The target is the Bacillota UPF0122 protein DXA10_02480: MAKDLNVTILLDVYGQLLTEKQRNAIDMYYNEDLSLSEIADVIEISRQGVRESIKQGEKHLTNYEEKLGIVERFHNISSKLEKLNALLENTDFDGKDEFYGLIDEISKEI

The starting binder is a nanobody, numbered sequentially along its chain: QVQLQESGGGLVQAGGSLRLSCAASGSIFFFDQMGWYRQAPGKQREFVAISWFGITRYAGSVKGRFTISRDNAKNTVYLQMNSLEPEDTAVYYCNVYKSGREYWGQGTQVTVSA

Structure prediction before any mutation:
Amino acid sequence: MAKDLNVTILLDVYGQLLTEKQRNAIDMYYNEDLSLSEIADVIEISRQGVRESIKQGEKHLTNYEEKLGIVERFHNISSKLEKLNALLENTDFDGKDEFYGLIDEISKEI
Amino acid sequence: QVQLQESGGGLVQAGGSLRLSCAASGSIFFFDQMGWYRQAPGKQREFVAISWFGITRYAGSVKGRFTISRDNAKNTVYLQMNSLEPEDTAVYYCNVYKSGREYWGQGTQVTVSA
Repeated sequence: MAKDLNVTILLDVYGQLLTEKQRNAIDMYYNEDLSLSEIADVIEISRQGVRESIKQGEKHLTNYEEKLGIVERFHNISSKLEKLNALLENTDFDGKDEFYGLIDEISKEI
Repeated sequence: QVQLQESGGGLVQAGGSLRLSCAASGSIFFFDQMGWYRQAPGKQREFVAISWFGITRYAGSVKGRFTISRDNAKNTVYLQMNSLEPEDTAVYYCNVYKSGREYWGQGTQVTVSA
């Protein structure tokens, strides 16, 4: 479970549950690769405040996944759709394209 | 936000090969779709290939000749195009579907001469 979870995936899935400061600080640090000093200048707080915002935001993101398990559920659903796709590849029948279409549509719900 | 940049297009003889690349500026994860579409002059944009998790899917007209692959560590998707035909001439667009939104690149021209 946790081995596929890094901060950027958790931010993508749960980031709207963070405060704007926490979300922006984590995004700038991990996705934009800004230093703590650069982030501090943008957000207009101390470097220590940026560090604390990132730490608290990371703790919230980890807790959300522990309680909600959405990233793990995405992986499990994706694995099941991969199995279904493989079974369809081994079967000939009319209407097969409709099943592929449904697999593709379900994948977009994730 | 995701920005996409295609490369690798050009002019090639019929029967030849090209490899297209598309680099995404944002993070692309295992549950996000990456793919290729193309548009010939005067025609509608059409599906070419998609890669998602462990699934690849191709338009019938390119199956067996084109191969999609992706490198998630580099946020990059590739299209290996073999046995090219003049009918493959088009602008090829990279596409990403992520969190309910579609993202498109600017396109790269592929021209296959007889």

The site is mostly helical, with hydrophobic target residues such as Phe74, Leu81 and Ile110 alongside charged Asp12, Asp104 and Lys108. All structures and outcomes here are computed, not measured. Each variant is compared with the template, the best design so far. Substituted residues belong to the binder, and the residues they touch to the target.

What follows from changing Phe30 to Gly, Gln33 to Glu and Phe53 to Met? Phe30 touches Phe74 and His75, Gln33 hydrogen-bonds to Ser107, and Phe53 lies along His75, Ser78, Ser79 and Glu82. The variant ranks far worse and has no reliable pose. Losing two rings may contribute, but the effects cannot be separated.

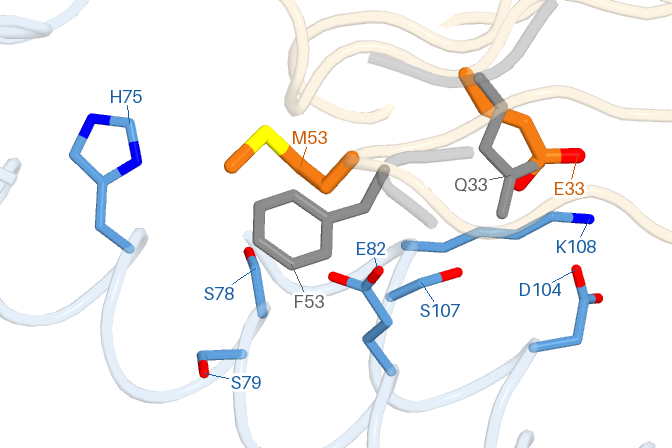
Phe53 to Met and Gln33 to Glu (old side chains gray, new orange) near target Ser78 and Ser107 (blue). Each close-up shows one of several predicted models, with close polar atoms joined by dashes; the discussion ignores those that don't recur across predictions.

How does CDR2 take Phe53 to Leu, Gly54 to Ala and Ile55 to Asn? All three originals meet Glu82, Gly54 only faintly, and Ile55 also touches Asn85. The combination is predicted to be very damaging, perhaps because less hydrophobic surface covers this helix.

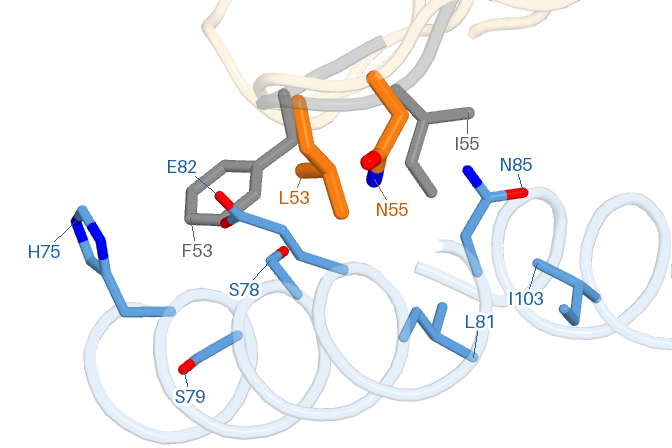
Phe53 to Leu and Ile55 to Asn near target Glu82 and Asn85.

What about Phe31 to Pro, Arg57 to Lys and Tyr97 to Ile? Phe31 contacts Phe74 and Ile110, Arg57 pairs with Asp104, and Tyr97 rests against Lys108. Predicted binding weakens sharply. Proline may distort CDR1, though no dependable structure emerges to show it.

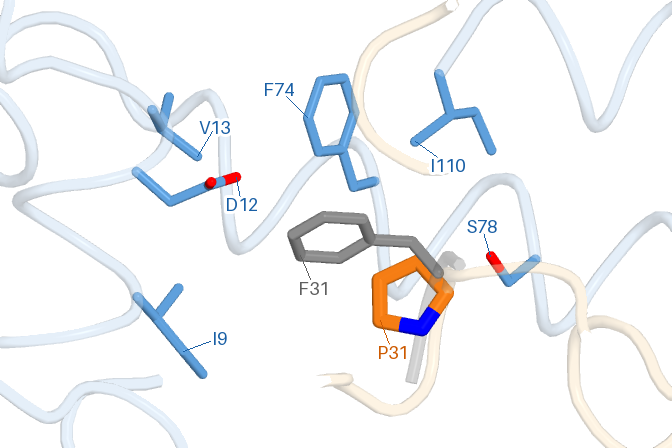
Phe31 to Pro, overlaid near target Phe74 and Ile110.

How do Phe29 to Pro, Phe53 to Trp and Tyr97 to Gln fare? Phe29 covers Thr8, Ile9 and Asp12, Phe53 the Ser78 helix, and Tyr97 meets Lys108. They are expected to hurt badly, possibly by disturbing aromatic contacts in all three loops.

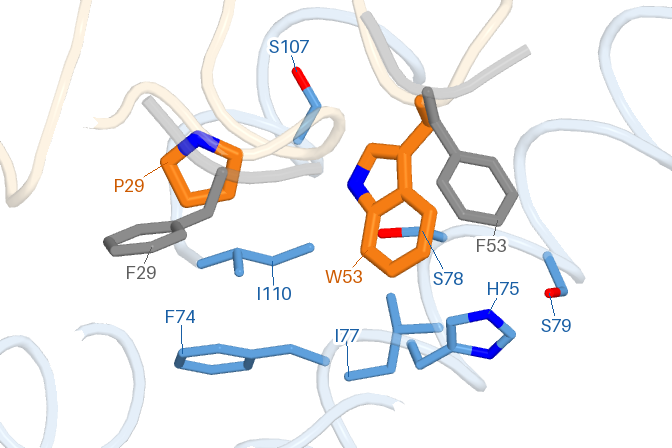
Phe53 to Trp and Phe29 to Pro, overlaid with target Phe74 and Ser78.

Does Tyr58 to Lys matter, when this CDR2 tyrosine has no lasting target contact? It ranks far worse, and the pose becomes uncertain. The contacts do not explain why.

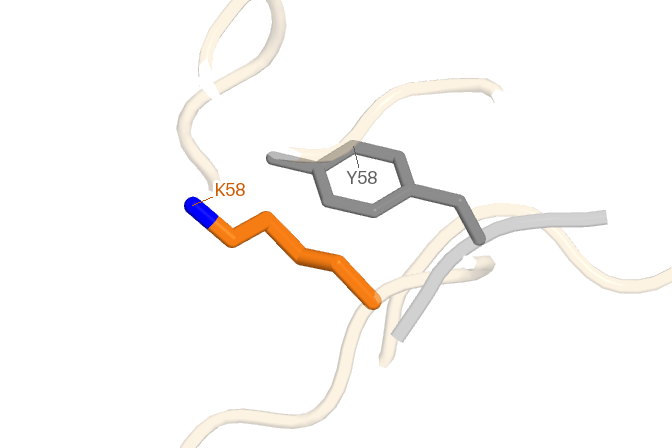
Tyr58 to Lys, with no target residue close enough to draw.

What does Arg57 to Gly do alone? Besides its salt bridge with Asp104, the arginine hydrogen-bonds to Asn85 and leans on Tyr100. The substitution is predicted to be very damaging, suggesting that the starting pose depends on these contacts.

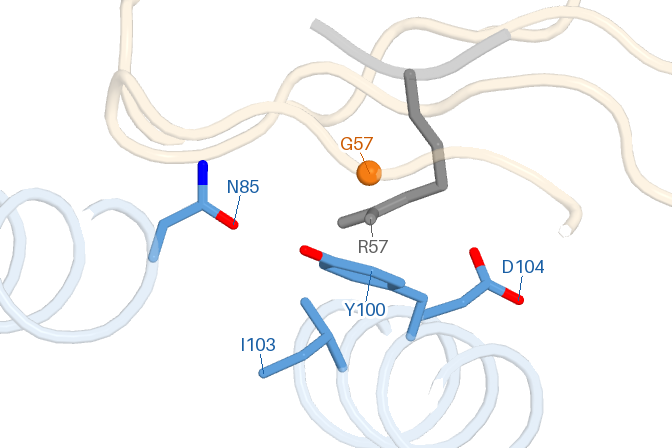
Arg57 to Gly near target Asn85, Tyr100 and Asp104.

And Ser27 to Ala, Trp52 to Asn and Gly54 to Arg? Ser27 grazes Thr8 and Asn31, Trp52 sits against Ser78, Leu81 and Ser107, and Gly54 brushes Glu82. This variant ranks far worse, plausibly because small, polar asparagine cannot replace the broad indole ring.

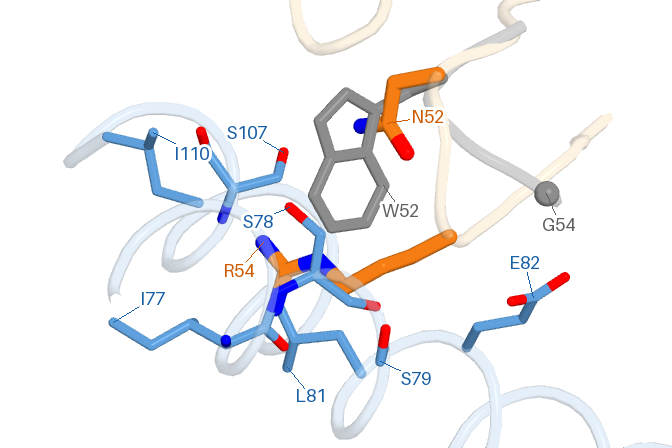
Trp52 to Asn and Gly54 to Arg, overlaid near target Leu81 and Glu82.

What comes of combining Phe53 to Met, Thr56 to Lys and Arg57 to Gly? Phe53 lies along the Ser78 helix, Thr56 has no regular partner, and Arg57 holds Asn85, Tyr100 and Asp104. Together they are predicted to strengthen binding greatly, and this variant becomes the template.

The pose shifts. Met53 settles among Phe74, Ile77, Leu81 and Ile110 and makes a backbone hydrogen bond to Ser78. Lys56 makes another to Asn85, Gly57 just grazes Tyr100, and binder Gln33 gains a hydrogen bond to Asp104. Flexible methionine seems to suit this hydrophobic patch, and removing arginine may allow the move. Met53 and Gly57 each appeared in poorer variants, however, so the credit belongs to the combination.

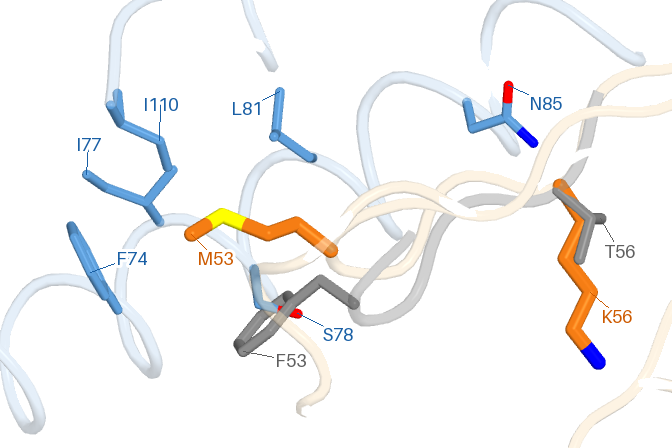
Phe53 to Met and Thr56 to Lys, overlaid near target Phe74, Leu81 and Asn85.

How does Tyr58 to Lys fare on this template, where the tyrosine lightly touches Tyr100? Now it is predicted to be advantageous, and it is kept. Lysine also only brushes Tyr100, but binder Gly60 gains a backbone hydrogen bond to Asp97, while binder Ile55 loses contact with Ile103. The benefit is probably indirect and specific to the shifted pose.

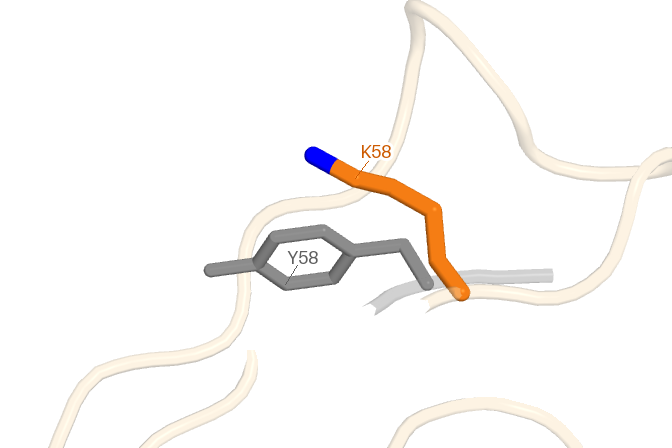
Tyr58 to Lys, shown without target residues.

What is the effect of Phe31 to Ala, where the ring now touches Ile9, Val13 and Phe74? It is expected to hurt severely, and no convincing pose remains. A methyl group is probably too small to span this hydrophobic surface.

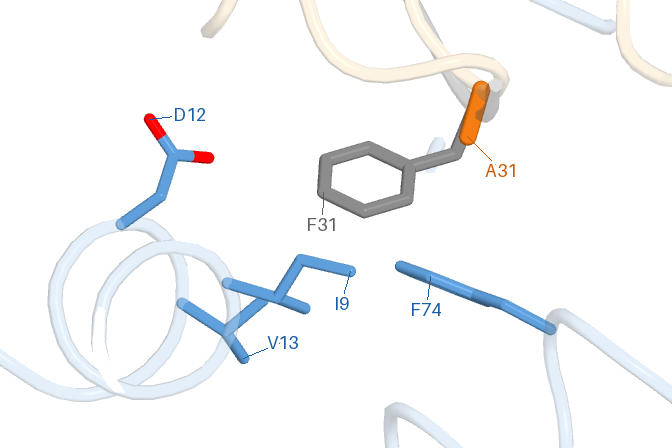
Phe31 to Ala, overlaid near target Ile9, Val13 and Phe74.

What happens with Trp52 to Phe and Met53 to Lys? Trp52 now contacts Leu81, Ile103, Ile106, Ser107 and Ile110, adjoining the patch that Met53 fills. The pair ranks far worse. A smaller ring and a charge among hydrophobic residues could each be costly.

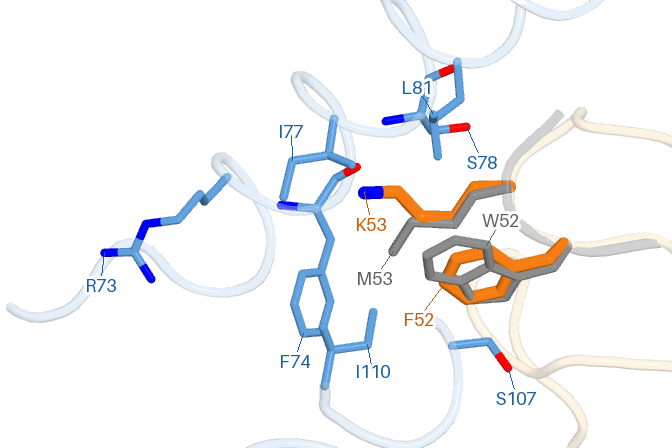
Met53 to Lys and Trp52 to Phe, overlaid near target Phe74, Leu81 and Ile110.

Where do Phe30 to Glu and Gly54 to Ser lead? Phe30 rests on Phe74, His75 and Ser78, and Gly54 skims the same helix. Predicted binding is much weaker. The nanobody docks differently, with Ser54 hydrogen-bonded to the Ile110 backbone and Glu30 against Ser107 and Lys108, where nearby Asp104 probably repels it.

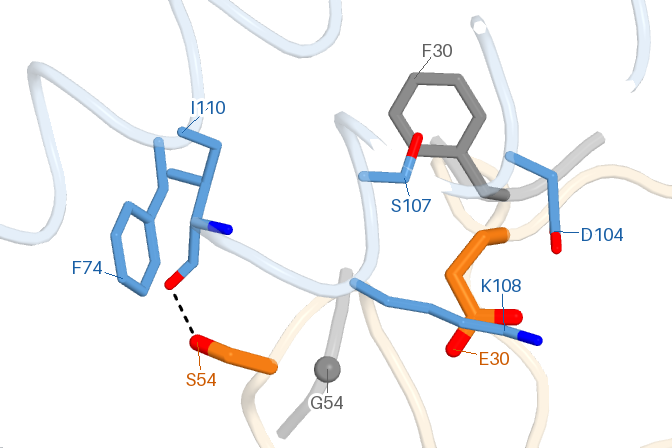
Phe30 to Glu and Gly54 to Ser, overlaid near target Asp104, Lys108 and Ile110.

How about Met53 to Phe with Ile55 to Tyr? Met53 occupies the patch around Ile77, and Ile55 touches Leu81, Asn85 and Tyr100. The pair is predicted to be very damaging. Rigid rings may not fit where these aliphatic side chains now sit.

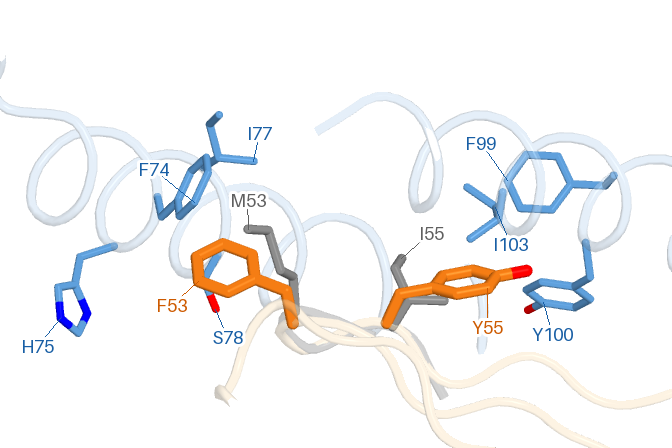
Met53 to Phe and Ile55 to Tyr, overlaid near target Ile77 and Tyr100.

What does Phe31 to Trp do at the contact with Ile9, Val13 and Phe74? It ranks worse. Tryptophan keeps those partners and adds a hydrogen bond to Asp12, so the contacts alone do not explain the loss. Its bulk may fit less comfortably.

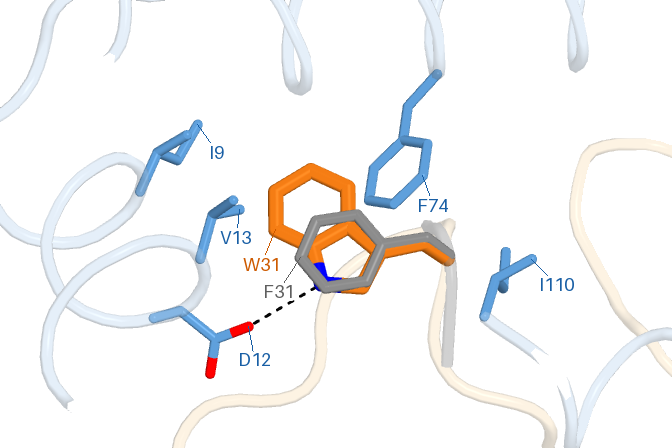
Phe31 to Trp near target Asp12, Val13 and Phe74.

What results from Gln33 to Lys and Ser99 to His? Gln33 hydrogen-bonds to Asp104 and Ser107, while Ser99 in CDR3 scarcely reaches Asp12. The pair is expected to help, and both enter the template. Lys33 forms a salt bridge with Asp104 and still touches Ser107, and His99 hydrogen-bonds to the side chain and backbone of Asp12. Better pairing with either aspartate could account for the gain.

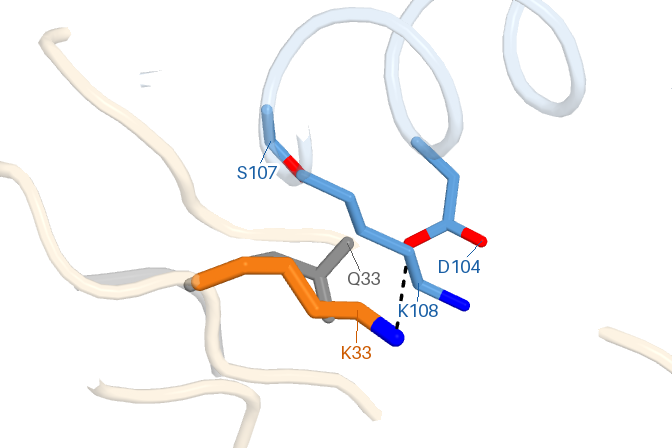
Gln33 to Lys near target Asp104, Ser107 and Lys108.

How do Phe30 to Gly, Lys33 to Arg and Trp52 to Phe compare? The originals engage the Phe74 helix, Asp104 and the patch around Ile106, respectively. The set is predicted to weaken binding. Gly30 has no stable contact, Phe52 retains only Ser107 and Ile110, and binder Met53 loses its hydrogen bond. Arg33 keeps the salt bridge but approaches positive Lys108. Reduced packing and repulsion may both contribute.

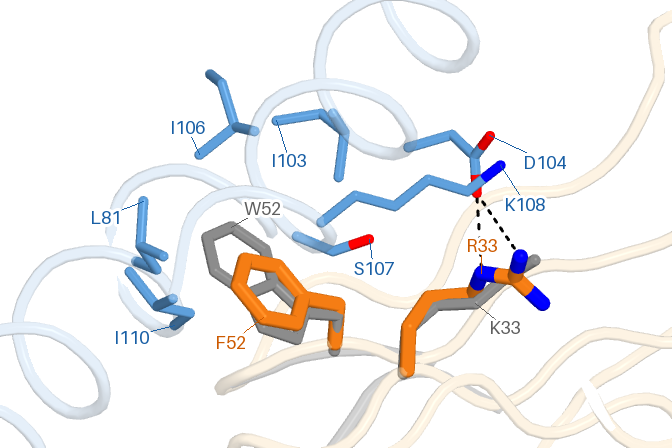
Trp52 to Phe and Lys33 to Arg near target Asp104, Lys108 and Ile110.

And Phe31 to Tyr, at the ring that meets Ile9, Val13 and Phe74? It is predicted to be tolerated, ranking about the same, so the template keeps phenylalanine. Tyrosine gives up Ile9 and hydrogen-bonds to Asp12, apparently an even trade.

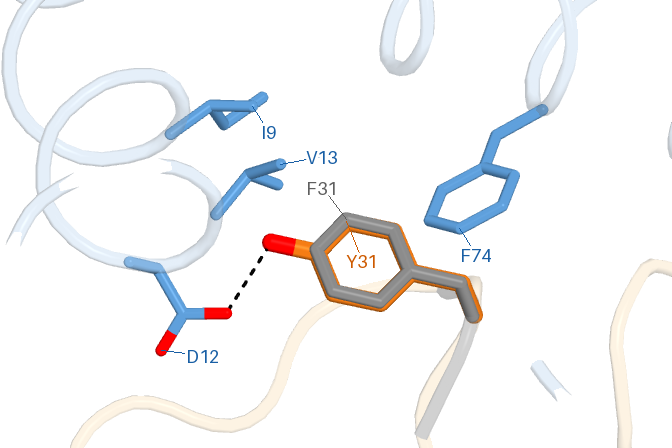
Phe31 to Tyr near target Ile9, Asp12 and Val13.

What of Phe30 to Asn, Lys33 to Asn and Trp52 to Tyr? Phe30 covers Phe74, His75 and Ser78, Lys33 pairs with Asp104, and Trp52 fills the Ile106 patch. The variant ranks far worse, with no trustworthy pose, perhaps because hydrophobic surface and a salt bridge are lost together.

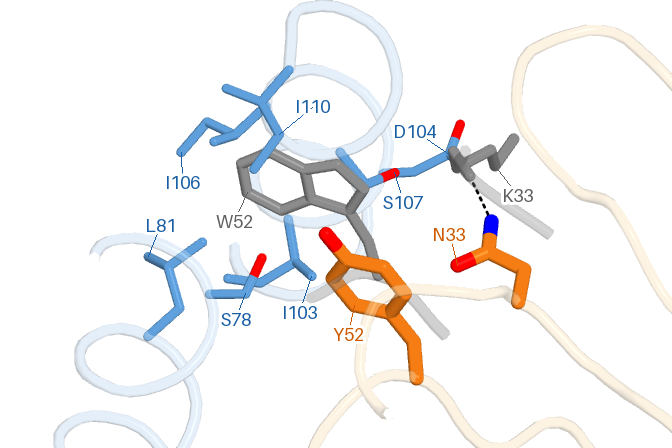
Trp52 to Tyr and Lys33 to Asn near target Leu81, Asp104 and Ile106.

The best design, ranking far better than the start, carries Gln33 to Lys, Phe53 to Met, Thr56 to Lys, Arg57 to Gly, Tyr58 to Lys and Ser99 to His: QVQLQESGGGLVQAGGSLRLSCAASGSIFFFDKMGWYRQAPGKQREFVAISWMGIKGKAGSVKGRFTISRDNAKNTVYLQMNSLEPEDTAVYYCNVYKHGREYWGQGTQVTVSA

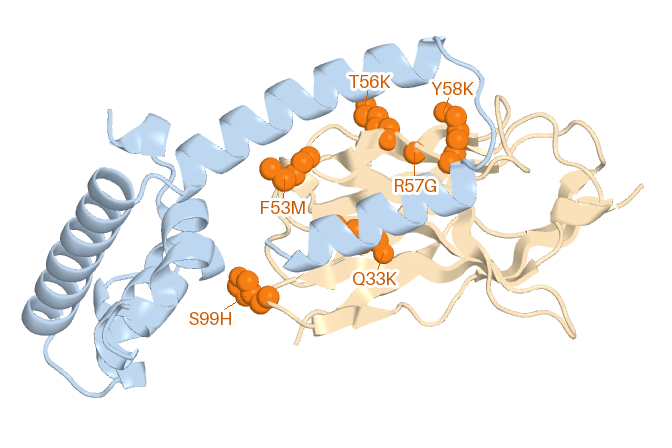
The final complex, with the target pale blue, the binder pale orange and substituted side chains as orange spheres.

The predictions favor a hydrophobic center, with the binder's large Trp52 and flexible Met53 against target Leu81, Ile110 and their neighbors, and Ile55 alongside. Aromatic rings at binder positions 29 to 31 extend this surface, with phenylalanine or tyrosine the preferred size at 31. Around it, they favor complementary polar partners: binder Lys33 for target Asp104, Lys98 and His99 for target Asp12, and Glu102 for target Lys108.

They disfavor alanine or tryptophan at binder position 31, and combinations that remove the Phe30 ring, shrink Trp52, or give position 53 a charge or a ring in place of methionine. Binder Gly57 and Lys58 are favored only in the remodelled CDR2 with Met53 and Lys56, since either alone is predicted to damage the starting design.